A lysine on one helix of the target lay where both helices of the starting binder converged, surrounded by hydrophobic side chains and paired with acidic ones. The target was a nuclear pore complex subunit from a Bacteroidales bacterium, and its partner was a 64-residue minibinder.

Target sequence: MEGYFTAASEDSPSIMFDAEKGFIEIVGKSLPENANACYNPLFNLVKEYIKSPQQKTTVNLRLLYLNSSSAKKILEIITLLECLPKQGYDVDLLWHYNANDEDMHEEGEEFKRMTDLQVTLISEE

Starting binder: PRRRRRRRFYILYLFRIILKIERYFASDPKHSSDTHFADKYFNFLDNFFDILLDIFDEEAKEEQ

The predicted pose of the binder on its target:
Amino acid sequence: MEGYFTAASEDSPSIMFDAEKGFIEIVGKSLPENANACYNPLFNLVKEYIKSPQQKTTVNLRLLYLNSSSAKKILEIITLLECLPKQGYDVDLLWHYNANDEDMHEEGEEFKRMTDLQVTLISEE
Amino acid sequence: PRRRRRRRFYILYLFRIILKIERYFASDPKHSSDTHFADKYFNFLDNFFDILLDIFDEEAKEEQ
Repeated sequence: MEGYFTAASEDSPSIMFDAEKGFIEIVGKSLPENANACYNPLFNLVKEYIKSPQQKTTVNLRLLYLNSSSAKKILEIITLLECLPKQGYDVDLLWHYNANDEDMHEEGEEFKRMTDLQVTLISEE
Repeated sequence: PRRRRRRRFYILYLFRIILKIERYFASDPKHSSDTHFADKYFNFLDNFFDILLDIFDEEAKEEQ
């Protein structure tokens, strides 16, 4: 199985993309010095994926912190996926936030307003 | 901090609108003759938003 994975570091999240399962996951703190270097590999993979996607694509986001440059890159990636529902594919974005983290809760609400994708906010204990 | 988050939201929301416009022009063969000029315009705006958001992130660090 060919997949993409980078491990988390102190300032960068883990990133996973599995084209066979239609699964994207970003987990951890995102404040990289170079957001383009961090996210462009995923962006390019998703750009190719949307040409022949799975019937269901899941985007799983579990962010503990998100700087503005990372938010811009994530917005670019999820905007690529917005064509898929129009073509009859299912795309679900799952935004996980810790129940005591109001900042990440509100960040998820803001992303929900910024995308045509269906966004489900999930409070975690 | 909440006023800063609200300004960040508007910046990102405006950037999203620009992304949607760029994609519209890129997907329409009728507009393909203008794609070189449009690419330069969108690249300029993309770089502008990168700089603006970097400044915003640096100001947040100074407040921490």

That lysine, target K72, met binder L12, F15, F49 and L53 and formed salt bridges with binder D46 and D50. Each design was built on the baseline, the best binder so far, and compared with it. The structures and binding effects, however plausible, were all predicted rather than measured.

## Design 1

For F to M at position 15 with L to K at position 53, the model expected binding to fall sharply. Binder F15 had rested against target K72 and E76, and L53 against target S68 and K72. The variant could not be placed reliably, but a new positive charge beside K72 was a plausible liability.

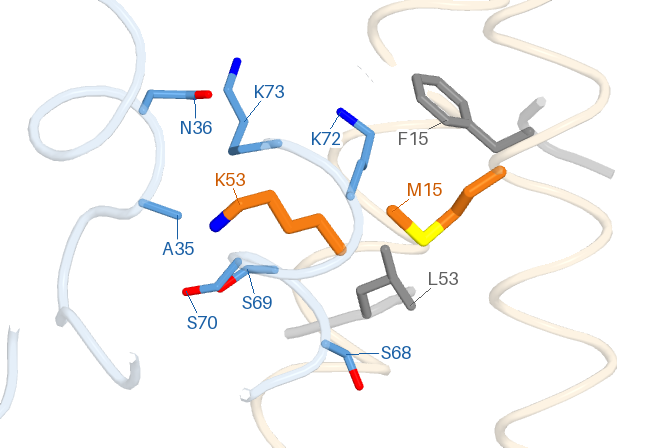
F to M at position 15 and L to K at position 53, overlaid on the earlier pose, with old side chains gray, new ones orange and target residues, including S68 and K72, blue. Here and below, any dashes link polar atoms that lie close in one sampled model; the text counts only contacts that most of the models share.

## Design 2

Predicted binding by the variant with D to E at position 46 and F to E at position 49 trailed the baseline badly. Both original residues had engaged target K72, one by charge and one by packing. No dependable structure emerged, though extra acid may have been a poor substitute for a ring against the lysine's hydrocarbon stem.

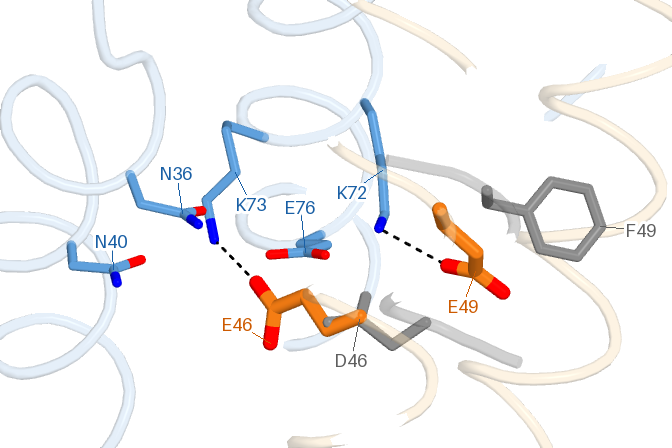
D to E at position 46 and F to E at position 49, near target K72 and E76.

## Design 3

With F to A at position 9 and L to F at position 12, predicted affinity was lowered. Binder F9 had covered target E110, R113 and M114, while L12 sat among target A71, K72 and M114. The new arrangement was uncertain; lost surface at 9 or crowding at 12 could have been responsible.

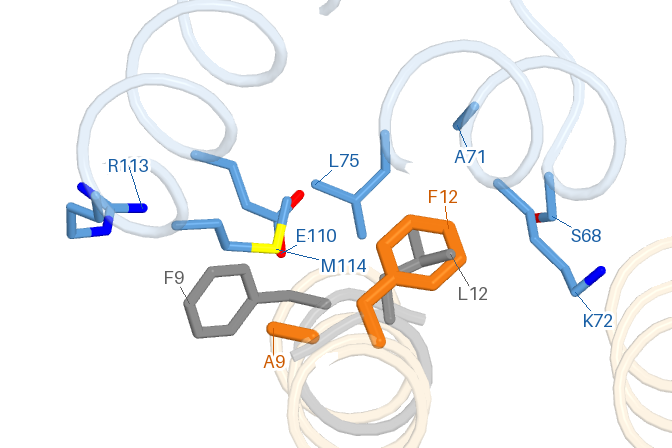
F to A at position 9 and L to F at position 12, near target A71, E110 and M114.

## Design 4

The modelled complex bearing R to K at position 16, L to G at position 19 and F to Y at position 49 was likely looser than the baseline's. The original residues had reached target E82, T79 and K72, respectively, among others, and the new contacts were unresolved. Glycine removes a side chain and destabilizes helices, making it one possible cause.

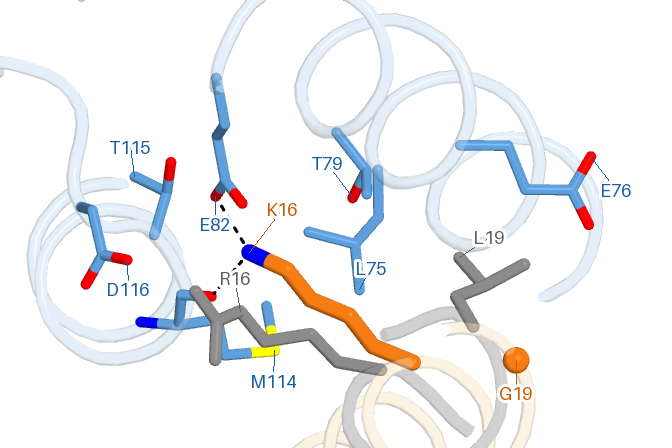
R to K at position 16 and L to G at position 19, near target E76, T79 and E82.

## Design 5

My guess from the prediction was that R to H at position 2, F to W at position 49 and D to N at position 54 together weakened binding. Of the original residues, only F49 had made substantial contact, with target K72. Tryptophan may have been too bulky there, although no trustworthy structure showed this.

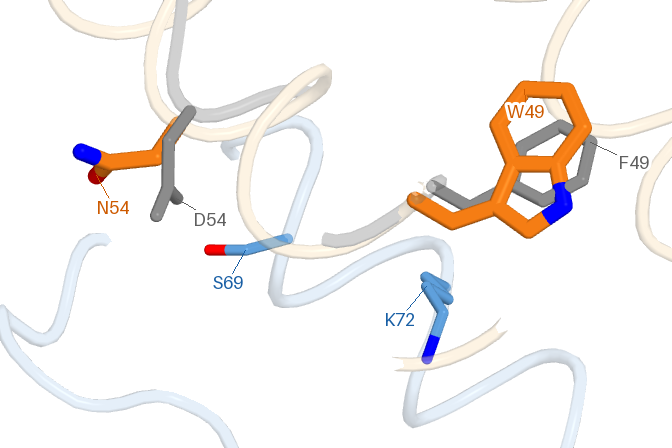
F to W at position 49 and D to N at position 54, near target S69 and K72.

## Design 6

For R to K at position 16 alone, the model expected binding to rise. Lysine kept the salt bridge to target E82 and the hydrogen bond to the M114 backbone, gave up target D116, and gained a hydrogen bond to target T79. The shorter cation apparently fitted better, which also suggested that design 4 had suffered from its other mutations. This became the baseline.

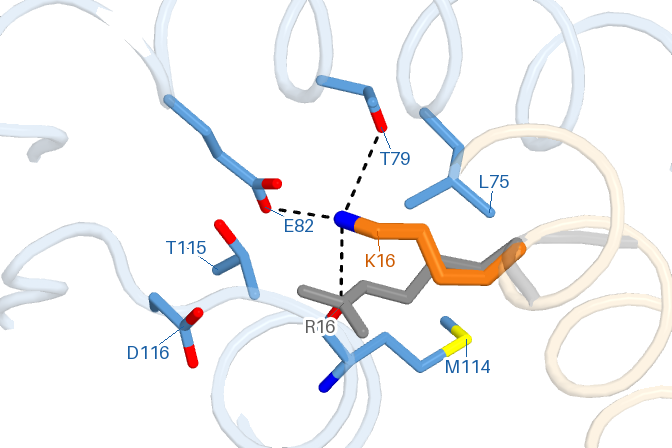
R to K at position 16, near target T79, E82 and M114.

## Design 7

Predicted binding by the variant with L to K at position 53 fell far behind the baseline. Leucine had lain against target S68 and K72, and without it the binder found no convincing placement. This mutation was thus damaging by itself, probably because it put charge into a snug contact beside another lysine.

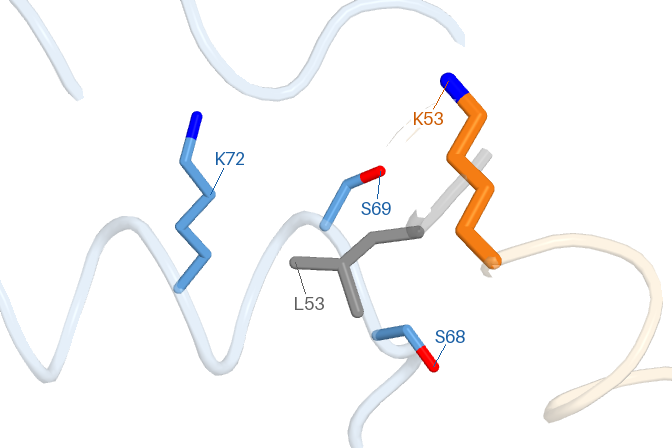
L to K at position 53, near target S68, S69 and K72.

## Design 8

With Y to R at position 13 and D to S at position 46, predicted affinity was essentially unmoved. Binder R13 gained a salt bridge to target E110 but approached the like charge of target R113. Serine replaced a salt bridge to target K72 with a hydrogen bond, while removing an acid near target E76. These trades may have cancelled, and neither mutation was kept.

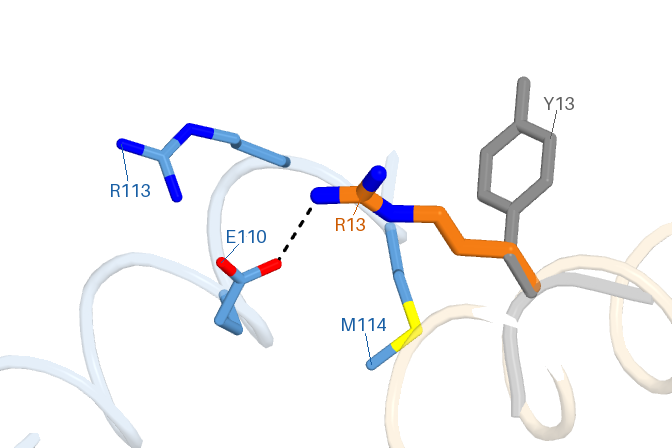
Y to R at position 13, near target E110, R113 and M114.

## Design 9

The modelled complex bearing R to H at position 8, F to V at position 15 and D to S at position 46 was likely tighter than the baseline's. Binder H8 hydrogen-bonded to target S68 and E107, giving up arginine's salt bridge. V15 touched target K72 and L75 instead of K72 and E76, and S46 hydrogen-bonded to K72. Smaller side chains may have let the helices settle better, but no single mutation could be credited. All three were carried forward.

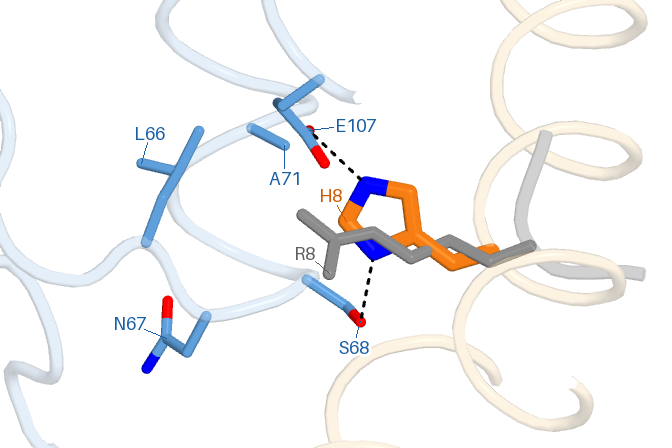
R to H at position 8, near target S68 and E107.

## Design 10

My reading of the prediction was that R to M at position 23 with L to E at position 53 greatly weakened binding. Position 23 lost its salt bridge to target E82. Binder E53 still lay against target S68 and K72 but formed no salt bridge, so it may have shed water without compensation.

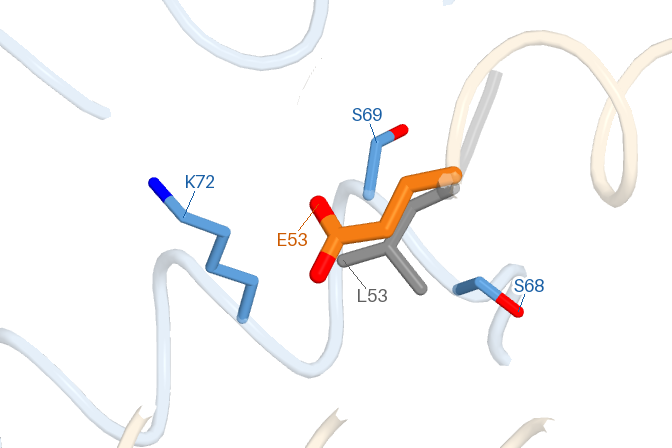
L to E at position 53, near target S68 and K72.

## Design 11

For R to Y at position 23 with D to Y at position 57, the model expected binding to fall. Binder Y23 traded the salt bridge to target E82 for contacts with target E76, T79 and L80. Y57 leaned on target L31 and N67 but lost aspartate's hydrogen bonds to target N67, S68 and S69. The new packing probably could not repay those polar losses.

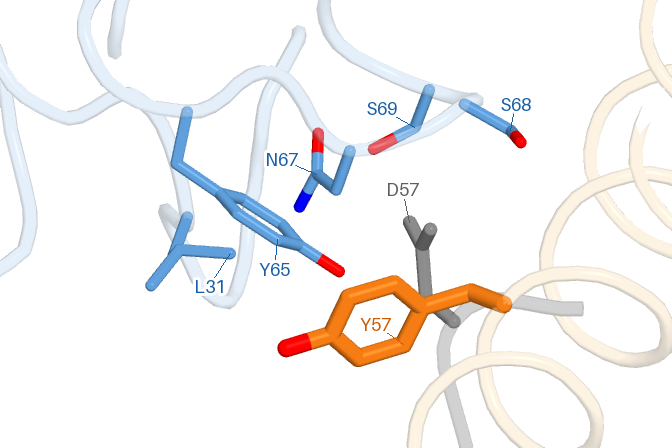
D to Y at position 57, near target L31, N67, S68 and S69.

## Design 12

Computed binding by the variant with L to H at position 19 and L to F at position 53 trailed the baseline by a wide margin. Binder H19 only grazed target E76, where leucine had covered E76 and T79. F53 stayed against target S68 and K72 and reached S69, so lost packing at 19 or excess bulk at 53 could have been the cause.

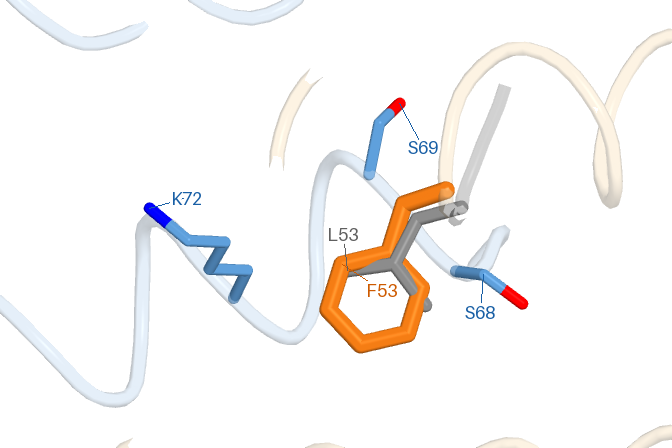
L to F at position 53, near target S68, S69 and K72.

## Design 13

With L to Y at position 12, predicted affinity was greatly lowered. Leucine had nestled among target A71, K72, L75 and M114. The variant gave no reliable structure, but a pocket too small for aromatic rings would fit both this result and design 3.

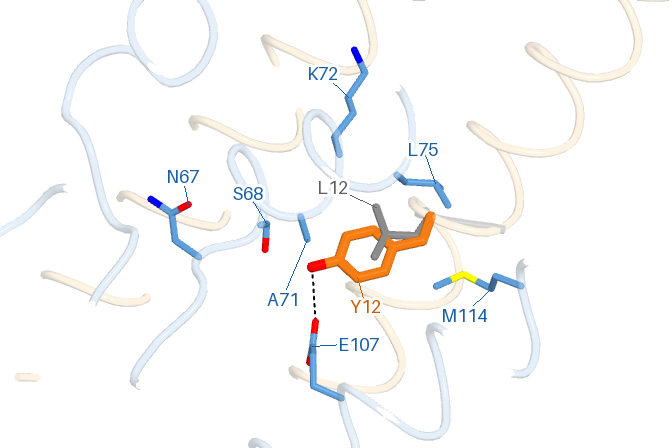
L to Y at position 12, near target A71, K72, L75 and M114.

## Design 14

The modelled complex bearing Y to E at position 13 and D to E at position 50 was likely about as tight as the baseline's. Binder E13 exchanged contacts with target E110 and M114 for a salt bridge to target R113. E50 kept the hydrogen bond to target N36 but lost the bridge to target K72. Gain and loss seemed to balance, and the baseline stood.

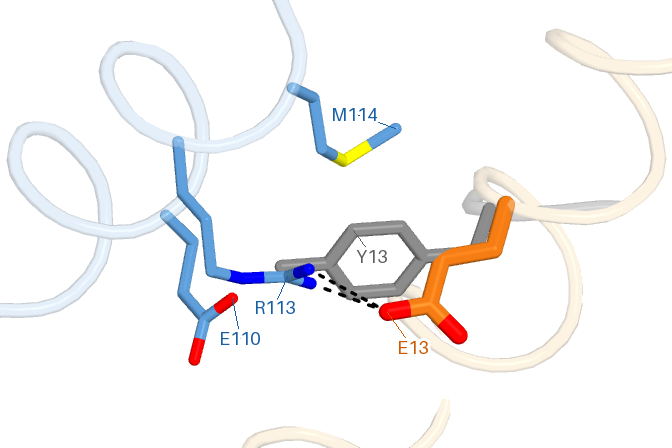
Y to E at position 13, near target E110, R113 and M114.

## Design 15

My guess, following the model, was that K to T at position 16 with L to Q at position 53 weakened binding severely. The variant's placement was uncertain. Threonine lacked the length and charge with which lysine had reached target E82, and glutamine brought polarity to leucine's spot beside target K72; either might have mattered.

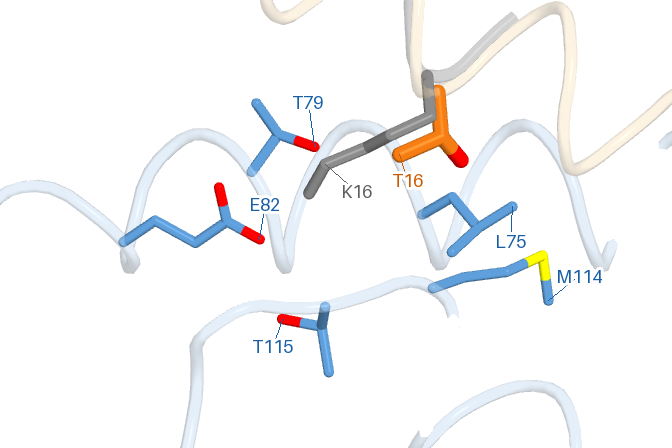
K to T at position 16, near target L75, T79 and E82.

## Design 16

For R to K at position 5, S to G at position 32 and I to A at position 55, the model expected binding to hold. Binder K5 kept the salt bridge to target E107 and swapped contact with target D103 for a hydrogen bond to the target's L66 backbone. Positions 32 and 55 made no lasting contact before or after. None was retained.

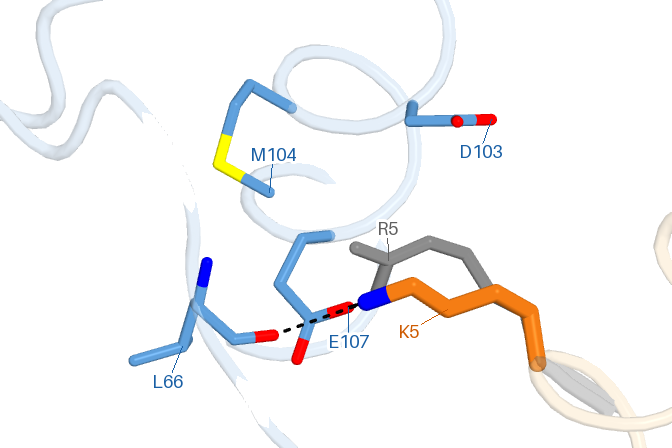
R to K at position 5, near target L66, D103 and E107.

## Design 17

Predicted binding by the variant with H to R at position 8, F to K at position 9 and K to M at position 20 trailed the baseline. Binder R8 regained its salt bridge to target E107, and M20 merely brushed the target. K9 paired with target E110 but lost phenylalanine's contact with target E106 and E107. Broad coverage may have been worth more than added charge.

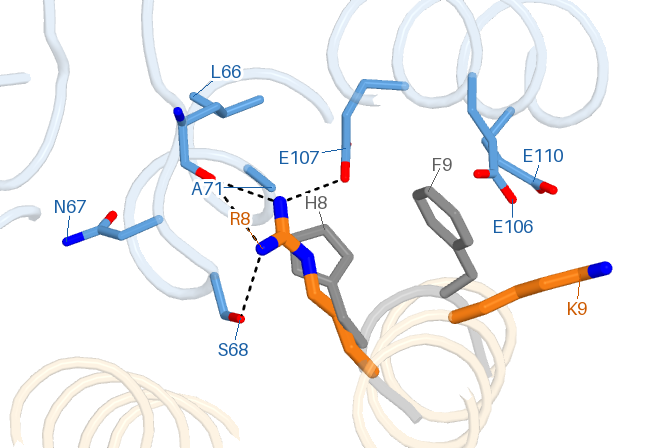
H to R at position 8 and F to K at position 9, near target S68, E107 and E110.

## Design 18

With R to K at position 5 and F to L at position 56, predicted affinity was greatly raised. Binder K5 kept the bridge to target E107, while L56 settled against target S68, which phenylalanine had only skimmed. Since K5 had brought no net gain in design 16, a better fit at 56 seemed the likelier explanation, though neither mutation was tested alone and the modest contact changes hardly explained so large a gain. Both entered the baseline.

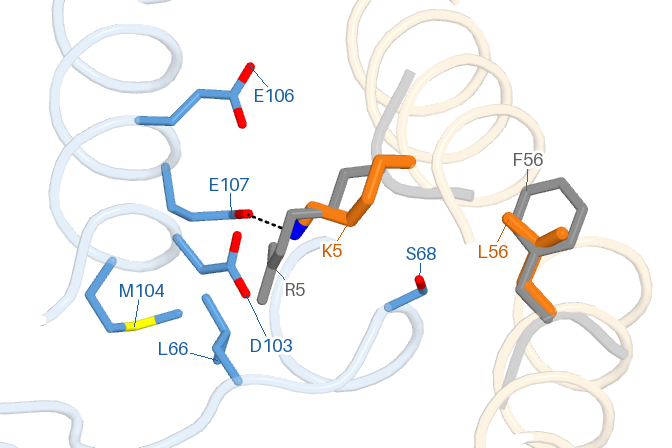
R to K at position 5 and F to L at position 56, near target S68 and E107.

## Design 19

The modelled complex bearing Y to R at position 13 and K to D at position 20 was likely no different in strength from the baseline's. Binder R13 turned a hydrogen bond to target E110 into a salt bridge. Position 20, previously out of contact, now put an acid near target E82, perhaps offsetting that gain. Neither mutation was kept.

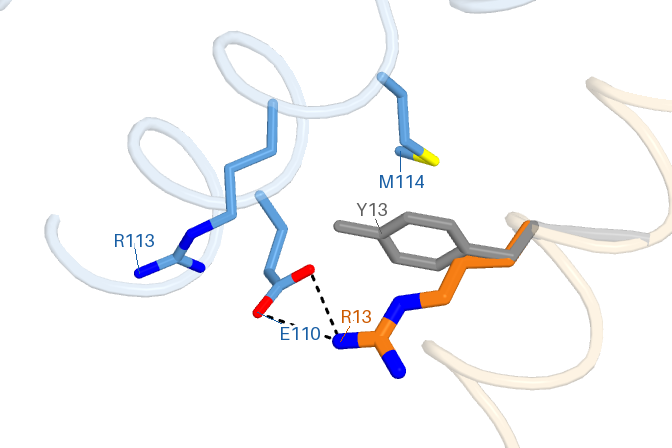
Y to R at position 13, near target E110 and M114.

## What the predictions favored

The best binder was design 18, predicted to bind far better than the start, with K5, H8, V15, K16, S46 and L56 as its new residues.

Final binder: PRRRKRRHFYILYLVKIILKIERYFASDPKHSSDTHFADKYFNFLSNFFDILLDILDEEAKEEQ

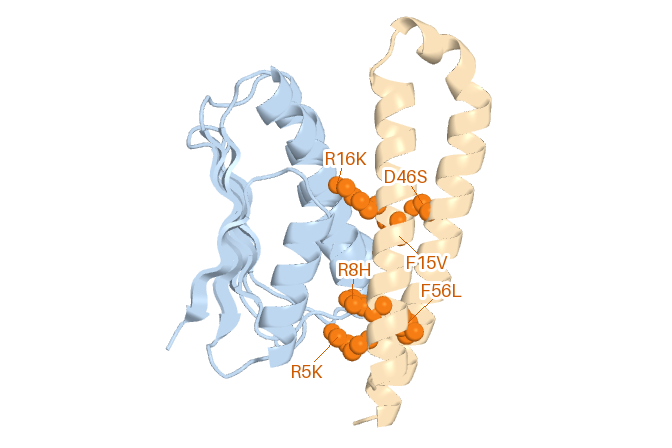
The final complex, with the target pale blue, the binder pale orange and side chains changed from the start as orange spheres.

The predictions favored a compact hydrophobic core around target S68, K72 and L75. The clearest requirements were leucines at binder positions 12 and 53. Binder V15, L19, F49 and L56 completed that surface, although their evidence came only from combined mutations.

Around the core, the favored binder matched polar groups closely. It used lysine at 16 for target T79 and E82, aspartate at 57 for target N67 through S69, and S46 and D50 for target K72. Its K5 and H8 engaged target E107, while F9 covered that acidic helix. Position 13 tolerated either charge in the combinations tried.

The changes to avoid were aromatic rings at 12 and charged, polar or bulkier replacements at 53. Every design that altered L19 or F49 also lost predicted affinity, always alongside other mutations. Even on this highly charged site, the predictions favored preserving close hydrophobic packing over replacing it with more charge.